# Substitutions in a nanobody designed against a bacterial DinB family protein

The target, a bacterial DinB family protein: MNTDFLRNQLRMSGWFLDQALAGITHEASLHPTPTGQTINWLVGHLADARGGALALLSGERSWPDAELALYKRGADSLDPARALPLSELTRRFASVQEPLLQHLKSLTDERAAQKAPFSPSGNPEETVGSLMGVLAFHEVYHVGQVGLLRRWAGLARVV

The starting nanobody, numbered sequentially like the target: QVQLQESGGGLVQAGGSLRLSCAASGRTFGLIIMGWFRQAPGKEREFVATISRKNGGTYYTDSVKGRFTISRDNAKNTVYLQMNSLKPDDTAVYYCAAAKSWGWSPDSSVRYDYWGQGTQVTVSS

Computed backbone of the complex, before any changes:
Amino acid sequence: MNTDFLRNQLRMSGWFLDQALAGITHEASLHPTPTGQTINWLVGHLADARGGALALLSGERSWPDAELALYKRGADSLDPARALPLSELTRRFASVQEPLLQHLKSLTDERAAQKAPFSPSGNPEETVGSLMGVLAFHEVYHVGQVGLLRRWAGLARVV
Amino acid sequence: QVQLQESGGGLVQAGGSLRLSCAASGRTFGLIIMGWFRQAPGKEREFVATISRKNGGTYYTDSVKGRFTISRDNAKNTVYLQMNSLKPDDTAVYYCAAAKSWGWSPDSSVRYDYWGQGTQVTVSS
Repeated sequence: MNTDFLRNQLRMSGWFLDQALAGITHEASLHPTPTGQTINWLVGHLADARGGALALLSGERSWPDAELALYKRGADSLDPARALPLSELTRRFASVQEPLLQHLKSLTDERAAQKAPFSPSGNPEETVGSLMGVLAFHEVYHVGQVGLLRRWAGLARVV
Repeated sequence: QVQLQESGGGLVQAGGSLRLSCAASGRTFGLIIMGWFRQAPGKEREFVATISRKNGGTYYTDSVKGRFTISRDNAKNTVYLQMNSLKPDDTAVYYCAAAKSWGWSPDSSVRYDYWGQGTQVTVSS
């Protein structure tokens, strides 16, 4: 499977997330928001999704799954006192990028065509390959939310 | 609220087979994934198999691949675990689990909102 566009998209969402977090402290990342989402939750949620996608492709986890358990649930369930440091969440998100891109580069047509173990949109035709497209969408969607919440906190726009 | 009821556990000789069932009842609309976990005495609960209710995609832990088959009957809100070539190491309480949210790690117990009470599977040598 040719994954050039998909891999470029994941690099871009990684770069934009890094820019959107510039100047945001751990404390600021936990400020309540009108939607119930916090920057901290969004970054952890993004890290959890990347970790899960890599584990699906590689067969190995980058960290014990329970370490991001708080970020697998809804945003409104995150207790600020139990939240992980923002720096730790960004480190995990970033650490998955190159291994994920390498597995996508070597993704075979046969593997990509396999049924996905789930579909976020309820797509009965979801495959391993199309699920990686959902990851790319998921990152753009949530990085956009981080950028918006950054503006709400009074910081400059990313671009 | 969703309730999960497991059945089909029991005692079986090594090399034998069992079929577990898990019926979901209550407010089952929106369930998107169901699966099986197991817990042996003195061990942590571990993932066995999961199936998407939407597209039928399946995922198995390595130690059961080729021996266990998960399947579904969406009309009955039921999933099944056909367990063949059973080994003493398969002895555990088997738990059904279900979720209305999706996740990137279907093998993670923290993803599942609803749990059954478990059914004992004992494999004798």

All structures and all effects on binding were predicted by computer, and none was measured.

1. For Gly57→Glu, in the nanobody's CDR2 loop, the prediction was weaker binding. The glycine had only grazed the target's loop at Lys115, Ala116 and Pro117. The variant could not be placed reliably, so no particular contact explained the loss, and the starting design remained the parent sequence.

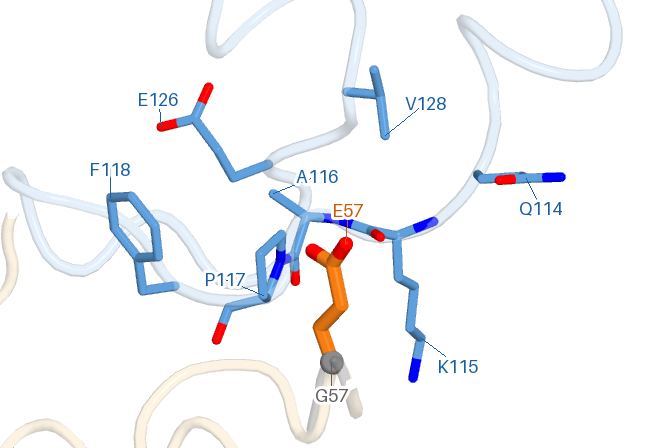
Gly57→Glu laid onto the parent pose near target Lys115, Ala116 and Pro117, with the old side chain gray, the new one orange and target residues blue, as in all close-ups. These views use one predicted model apiece and draw its polar contacts as dashes; only those that persist from model to model count as bonds in the text.

2. The model suggested that Ser52→Asn/Ser105→Arg left affinity far lower than before. Ser52, in CDR2, had lightly brushed the target's Pro117 and Phe118, while Ser105, in CDR3, had hydrogen-bonded to its Arg61. An arginine facing Arg61 might have been repelled, but no dependable pose emerged and the two effects could not be separated.

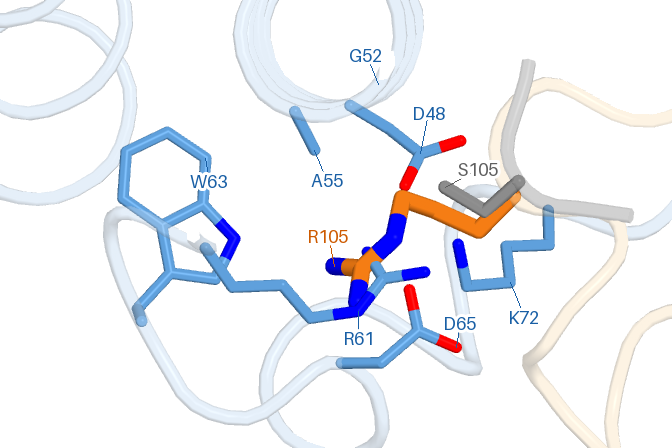
Ser105→Arg laid onto the parent pose near target Arg61, Trp63 and Asp65.

3. Predicted affinity following Lys54→Thr turned out about the same. The CDR2 lysine had rested against the target's Gly122, whereas threonine made no lasting contact. That touch apparently contributed little, and the parent sequence was retained.

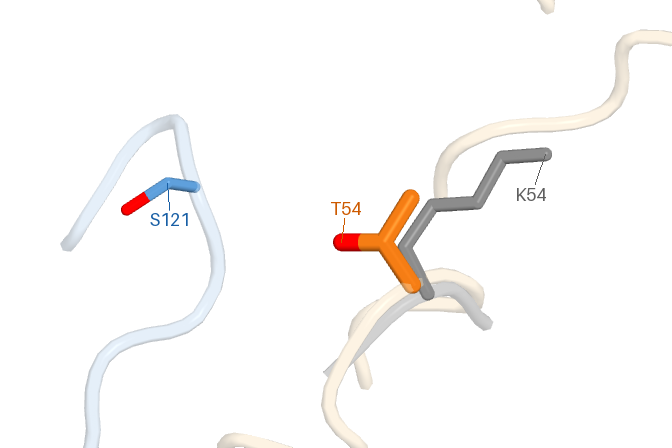
Lys54→Thr near target Ser121, with the old binder laid onto the new pose.

4. With Lys54→Leu, the forecast was a fall in binding. The contact with target Gly122 gave way to an uncertain pose. Since threonine had been tolerated, losing the charge was an unlikely cause; this peripheral position may simply have suited polar side chains better than a hydrophobic one.

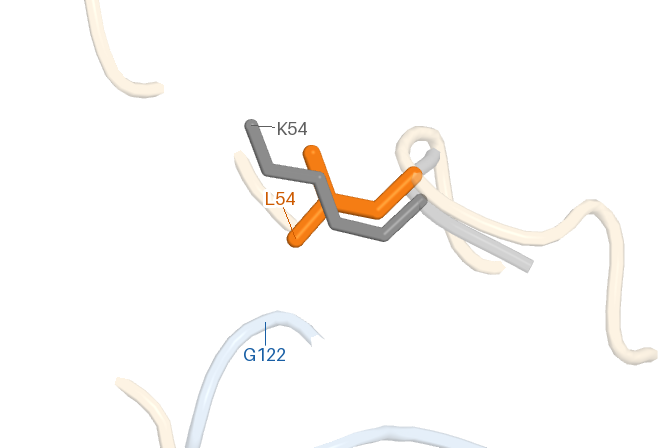
Lys54→Leu beside target Gly122.

5. Modelling indicated that Gly57→Trp lowered affinity. The largest side chain replaced a glycine that had skimmed the target's Lys115 to Pro117 stretch. The indole ring may have been hard to accommodate, although without a trustworthy pose this remained conjecture.

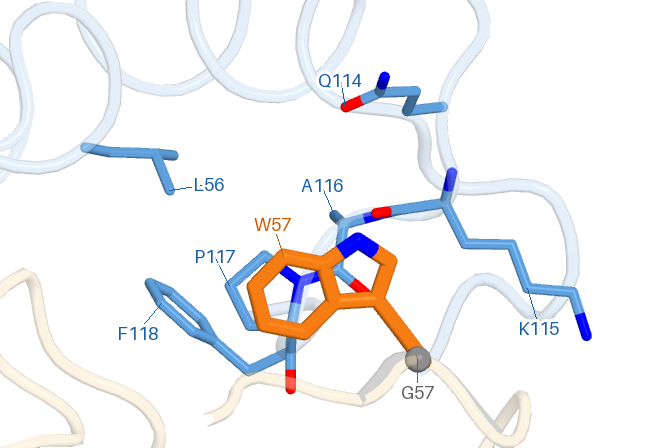
Gly57→Trp laid onto the parent pose near target Leu56 and Gln114 to Phe118.

6. Computed affinity after Trp104→Tyr came out far lower. This CDR3 tryptophan had nestled among the target's helical residues Ala49, Gly52, Ala53, Leu131 and Leu135, together with the loop residue Phe118. The variant had no settled binding mode. Tyrosine kept the aromatic character, but its smaller ring and polar hydroxyl probably made it a poor substitute in so nonpolar a pocket.

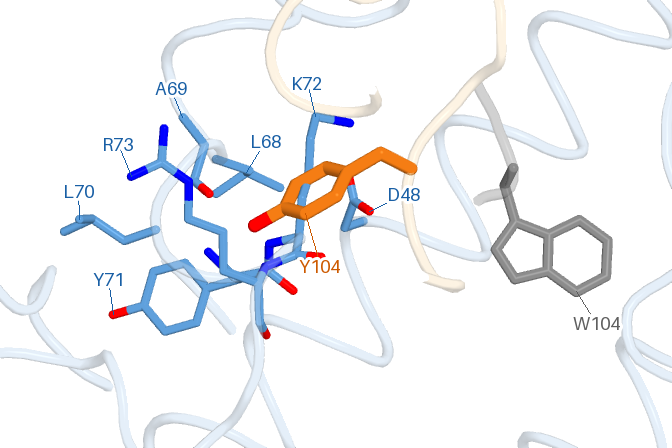
Trp104→Tyr laid onto the parent pose near target Asp48 and Leu68 to Arg73.

7. The prediction for Ser52→Asp was stronger binding. Where serine had merely brushed the target's Pro117 and Phe118, aspartate lay against Phe118 and hydrogen-bonded to the backbone of Ser119. The nanobody's Asn55 also gained contact with Phe118 and a hydrogen bond to the backbone of target Ala116. A short carboxylate is a good acceptor for an exposed backbone amide, and it plausibly fastened CDR2 to this loop. The variant became the parent sequence.

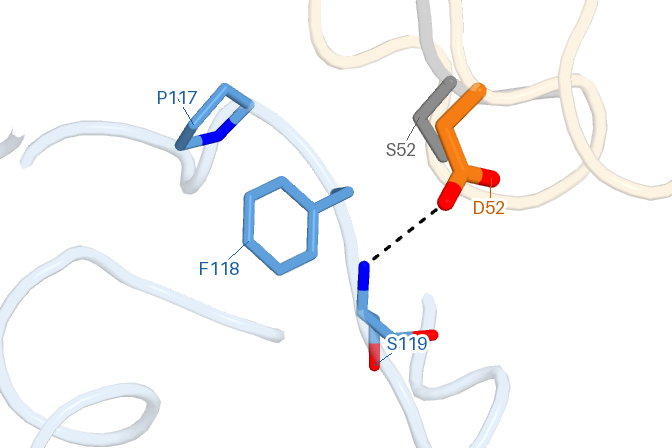
Ser52→Asp beside target Pro117, Phe118 and Ser119.

8. According to the model, Gly57→Asn left affinity far below that of the new parent sequence. Asparagine only grazed target Pro124, and the nanobody's Asn55 lost its hydrogen bonds to target Lys115 and Ala116 and its contact with Phe118. A new contact between nanobody Val110 and target Ala66 did not compensate. The substitution seemed to have loosened the hold of CDR2 while offering little in return.

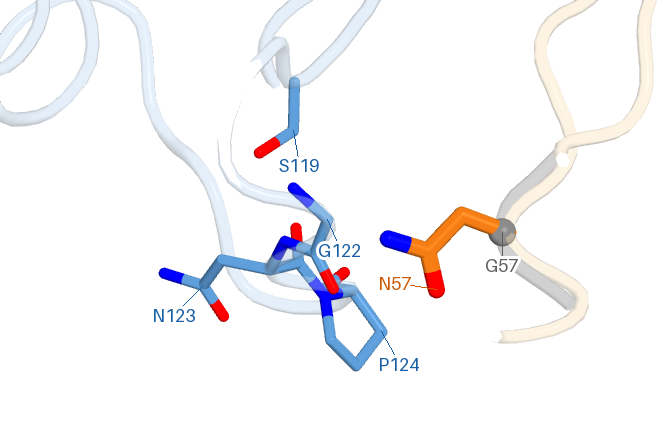
Gly57→Asn near target Ser119 and Gly122 to Pro124, with the old binder laid onto the new pose.

9. Predicted binding following Ser108→Gln, in CDR3, turned out weaker. Serine had hydrogen-bonded to the target's Asp65 and touched its Lys72. Glutamine leaned on Arg61 and Asp65 but formed no hydrogen bond, suggesting that the longer side chain overshot a partner that the short hydroxyl reached well.

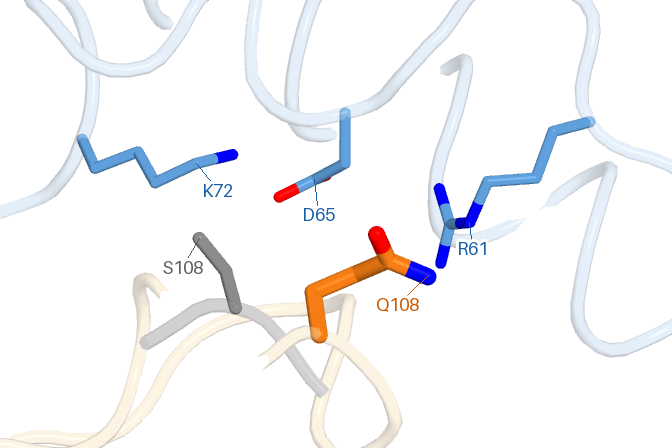
Ser108→Gln among target Arg61, Asp65 and Lys72.

10. For Ser101→Glu/Arg111→Lys, both in CDR3, the forecast was a rise in binding. Ser101 had made no persistent contact, but glutamate formed a salt bridge with the target's Arg73. Lys111 kept the arginine's contact with target Lys72 and added a hydrogen bond to the Arg73 backbone. Either substitution could have helped secure this basic loop, and both were carried forward in the parent sequence.

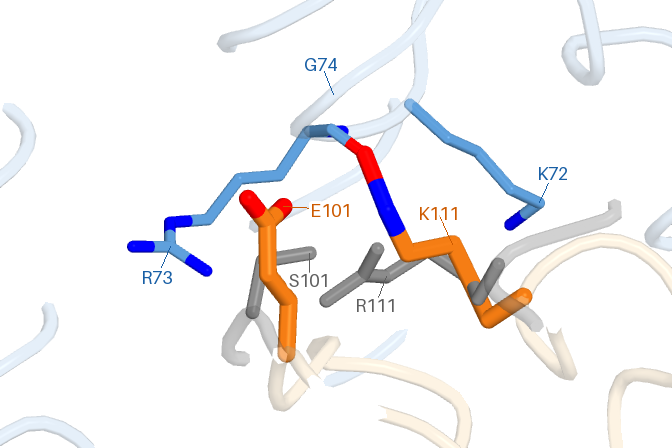
Ser101→Glu and Arg111→Lys beside target Lys72, Arg73 and Gly74.

11. The model suggested that Asn55→Lys, in CDR2, reduced affinity sharply. Asparagine had made a backbone hydrogen bond with the target's Lys115, and the variant could not be positioned with any certainty. A long, positively charged side chain may have fitted badly against this loop, though no contact established the cause.

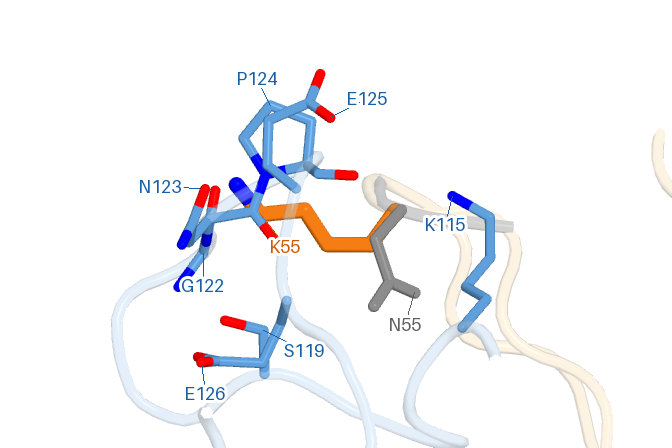
Asn55→Lys laid onto the parent pose near target Lys115, Ser119 and Gly122 to Glu126.

12. Computed affinity after Gly56→Tyr came out lower. Both glycine and tyrosine made only glancing contact with target Lys115, so the contacts did not explain the decline. The CDR2 turn may have relied on the backbone freedom of glycine.

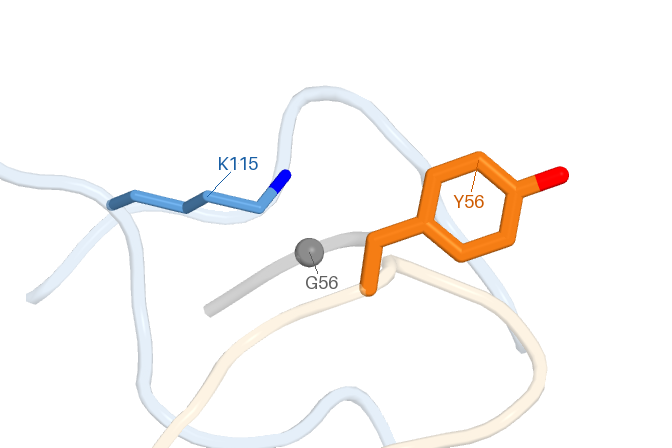
Gly56→Tyr beside target Lys115.

13. For Ser105→Arg, now on its own, the prediction was weaker binding. Serine had hydrogen-bonded to both Arg61 and Asp65 of the target. Arginine formed a salt bridge with Asp65 and lay against target Gly52 and Ala55, but brought its positive charge close to Arg61. Nearby, the nanobody's Lys111 gained a salt bridge with target Asp48, and its Val110 shifted from Lys72 to Asp65. Repulsion probably outweighed the gains at a site where a neutral hydroxyl could serve partners of opposite charge.

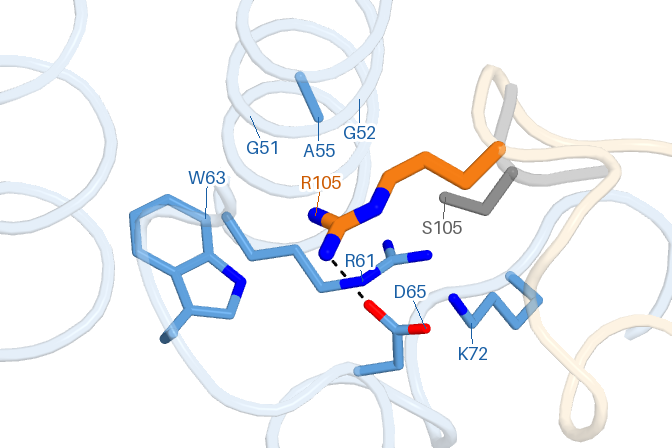
Ser105→Arg among target Gly52, Ala55, Arg61 and Asp65.

14. Modelling indicated that Gly57→Leu left affinity roughly where it was. Unlike glycine, leucine made firm contact with the target, at Phe118, Ser119 and Pro124, and the nanobody's Pro106 came to touch target Pro117. However, its Asp52 lost hold of Phe118 and Ser119, and its Asn55 lost the bond to Lys115. New nonpolar contact appeared to offset the lost hydrogen bonds, and the parent sequence kept its glycine.

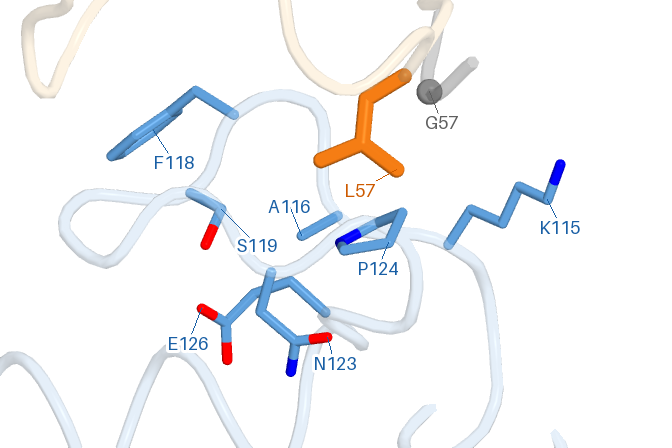
Gly57→Leu near target Phe118, Ser119 and Pro124.

15. Predicted affinity following Asp52→Glu turned out far lower. Glutamate lay against the target's Pro117 and Phe118, and nanobody Pro106 also gained contact with Pro117, but the hydrogen bond to the Ser119 backbone disappeared. With the charge unchanged, the likely explanation was that one extra methylene carried the carboxylate out of position.

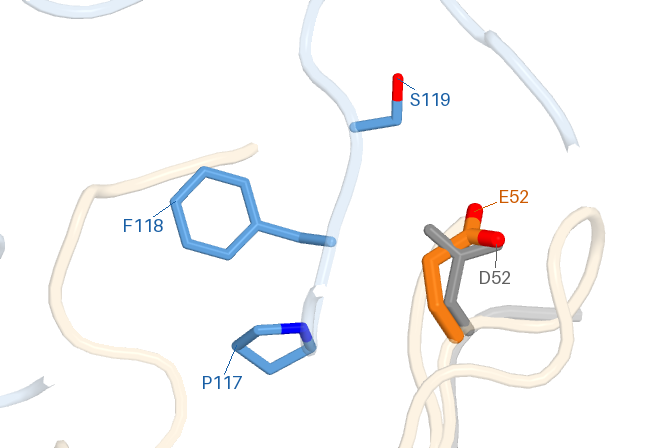
Asp52→Glu beside target Pro117, Phe118 and Ser119.

16. With Asn55→Ser, the forecast was stronger binding. Serine preserved the backbone hydrogen bond with target Lys115 and added nothing new, so the contacts left the gain unexplained. A smaller side chain may have let CDR2 settle more easily against the target's loop. This variant became the parent sequence.

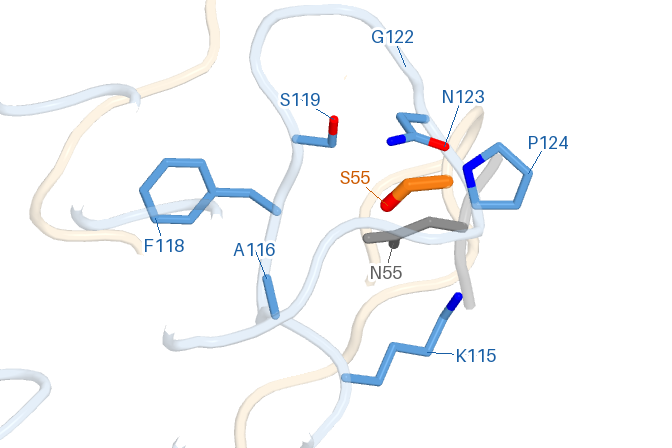
Asn55→Ser near target Lys115, Ala116, Phe118 and Pro124.

17. The model suggested that Glu101→Leu/Asp107→Asn left affinity much lower than before. Leu101 touched the target's Gly74 and Ala75 but could not replace the salt bridge with Arg73, and at position 107 the salt bridge with target Arg61 became a hydrogen bond. The nanobody's Tyr59, Ser105 and Val110 also lost contacts with target Leu56, Arg61 and Ala69, respectively. Removing the negative charges from CDR3 was the probable cause, although the share of each substitution was unknown.

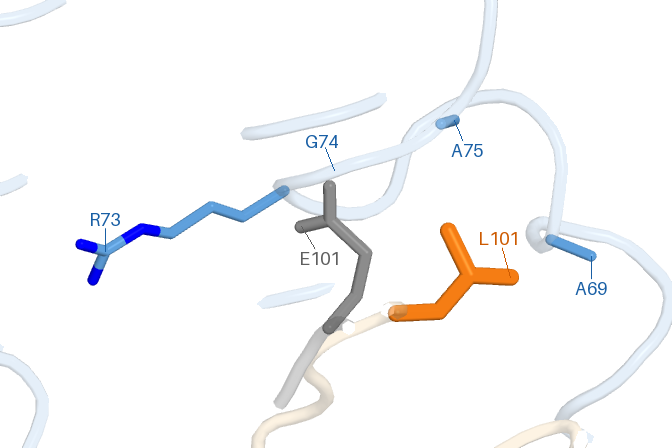
Glu101→Leu near target Ala69, Arg73, Gly74 and Ala75, with the old binder laid onto the new pose.

18. Computed affinity after Ser55→His came out far lower. Histidine kept the backbone hydrogen bond with target Lys115, spread across Lys115, Phe118, Ser119, Pro124 and Glu126, and hydrogen-bonded to the backbones of Ala116, Asn123 and Glu126. These richer contacts did not account for the loss. Taken with lysine, asparagine and serine, the result suggested that this position favored a small side chain.

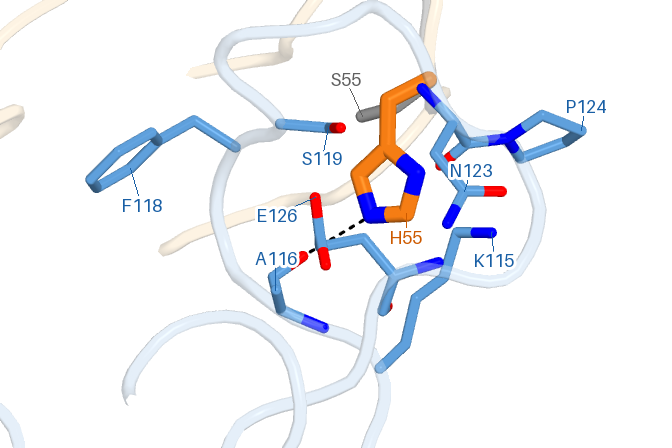
Ser55→His among target Lys115, Ala116, Phe118, Ser119, Asn123, Pro124 and Glu126.

The best design overall was variant 16, which carried Ser52→Asp/Asn55→Ser/Ser101→Glu/Arg111→Lys. It had a confidently modelled interface and was predicted to bind far better than the starting nanobody.

Its sequence: QVQLQESGGGLVQAGGSLRLSCAASGRTFGLIIMGWFRQAPGKEREFVATIDRKSGGTYYTDSVKGRFTISRDNAKNTVYLQMNSLKPDDTAVYYCAAAKEWGWSPDSSVKYDYWGQGTQVTVSS

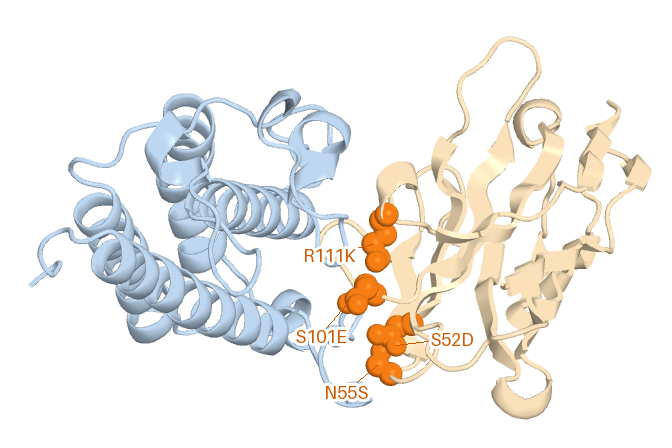
The final complex, with the target pale blue, the nanobody pale orange and the side chains that differ from the start shown as orange spheres.

The predictions favored a large nonpolar anchor, the nanobody's Trp104, in the pocket formed by target Ala49, Gly52, Ala53, Phe118, Leu131, Val134 and Leu135, where even tyrosine fell short. The nanobody's Trp102 and Pro106 also covered Phe118, while its Tyr59 met target Leu56 and Pro117 and its Val110 met Ala66, Ala69 and Lys72, though none of these was varied.

Around that anchor, the favored CDR3 presented acidic side chains, Glu101 and Asp107, to the target's Arg73 and Arg61, although neither was tested alone. Short hydroxyls at nanobody positions 105 and 108 suited target Arg61 and Asp65 better than an arginine at 105 or a glutamine at 108.

In CDR2, the predictions favored compact residues: aspartate at 52, of just the length to reach the target's Ser119 backbone, serine at 55, and glycine at 56 and 57, with leucine an even trade at 57. They disfavored leucine at 54, bulk at 55 and 56, positive charge beside target Arg61, and new contacts gained at the expense of well-placed hydrogen bonds.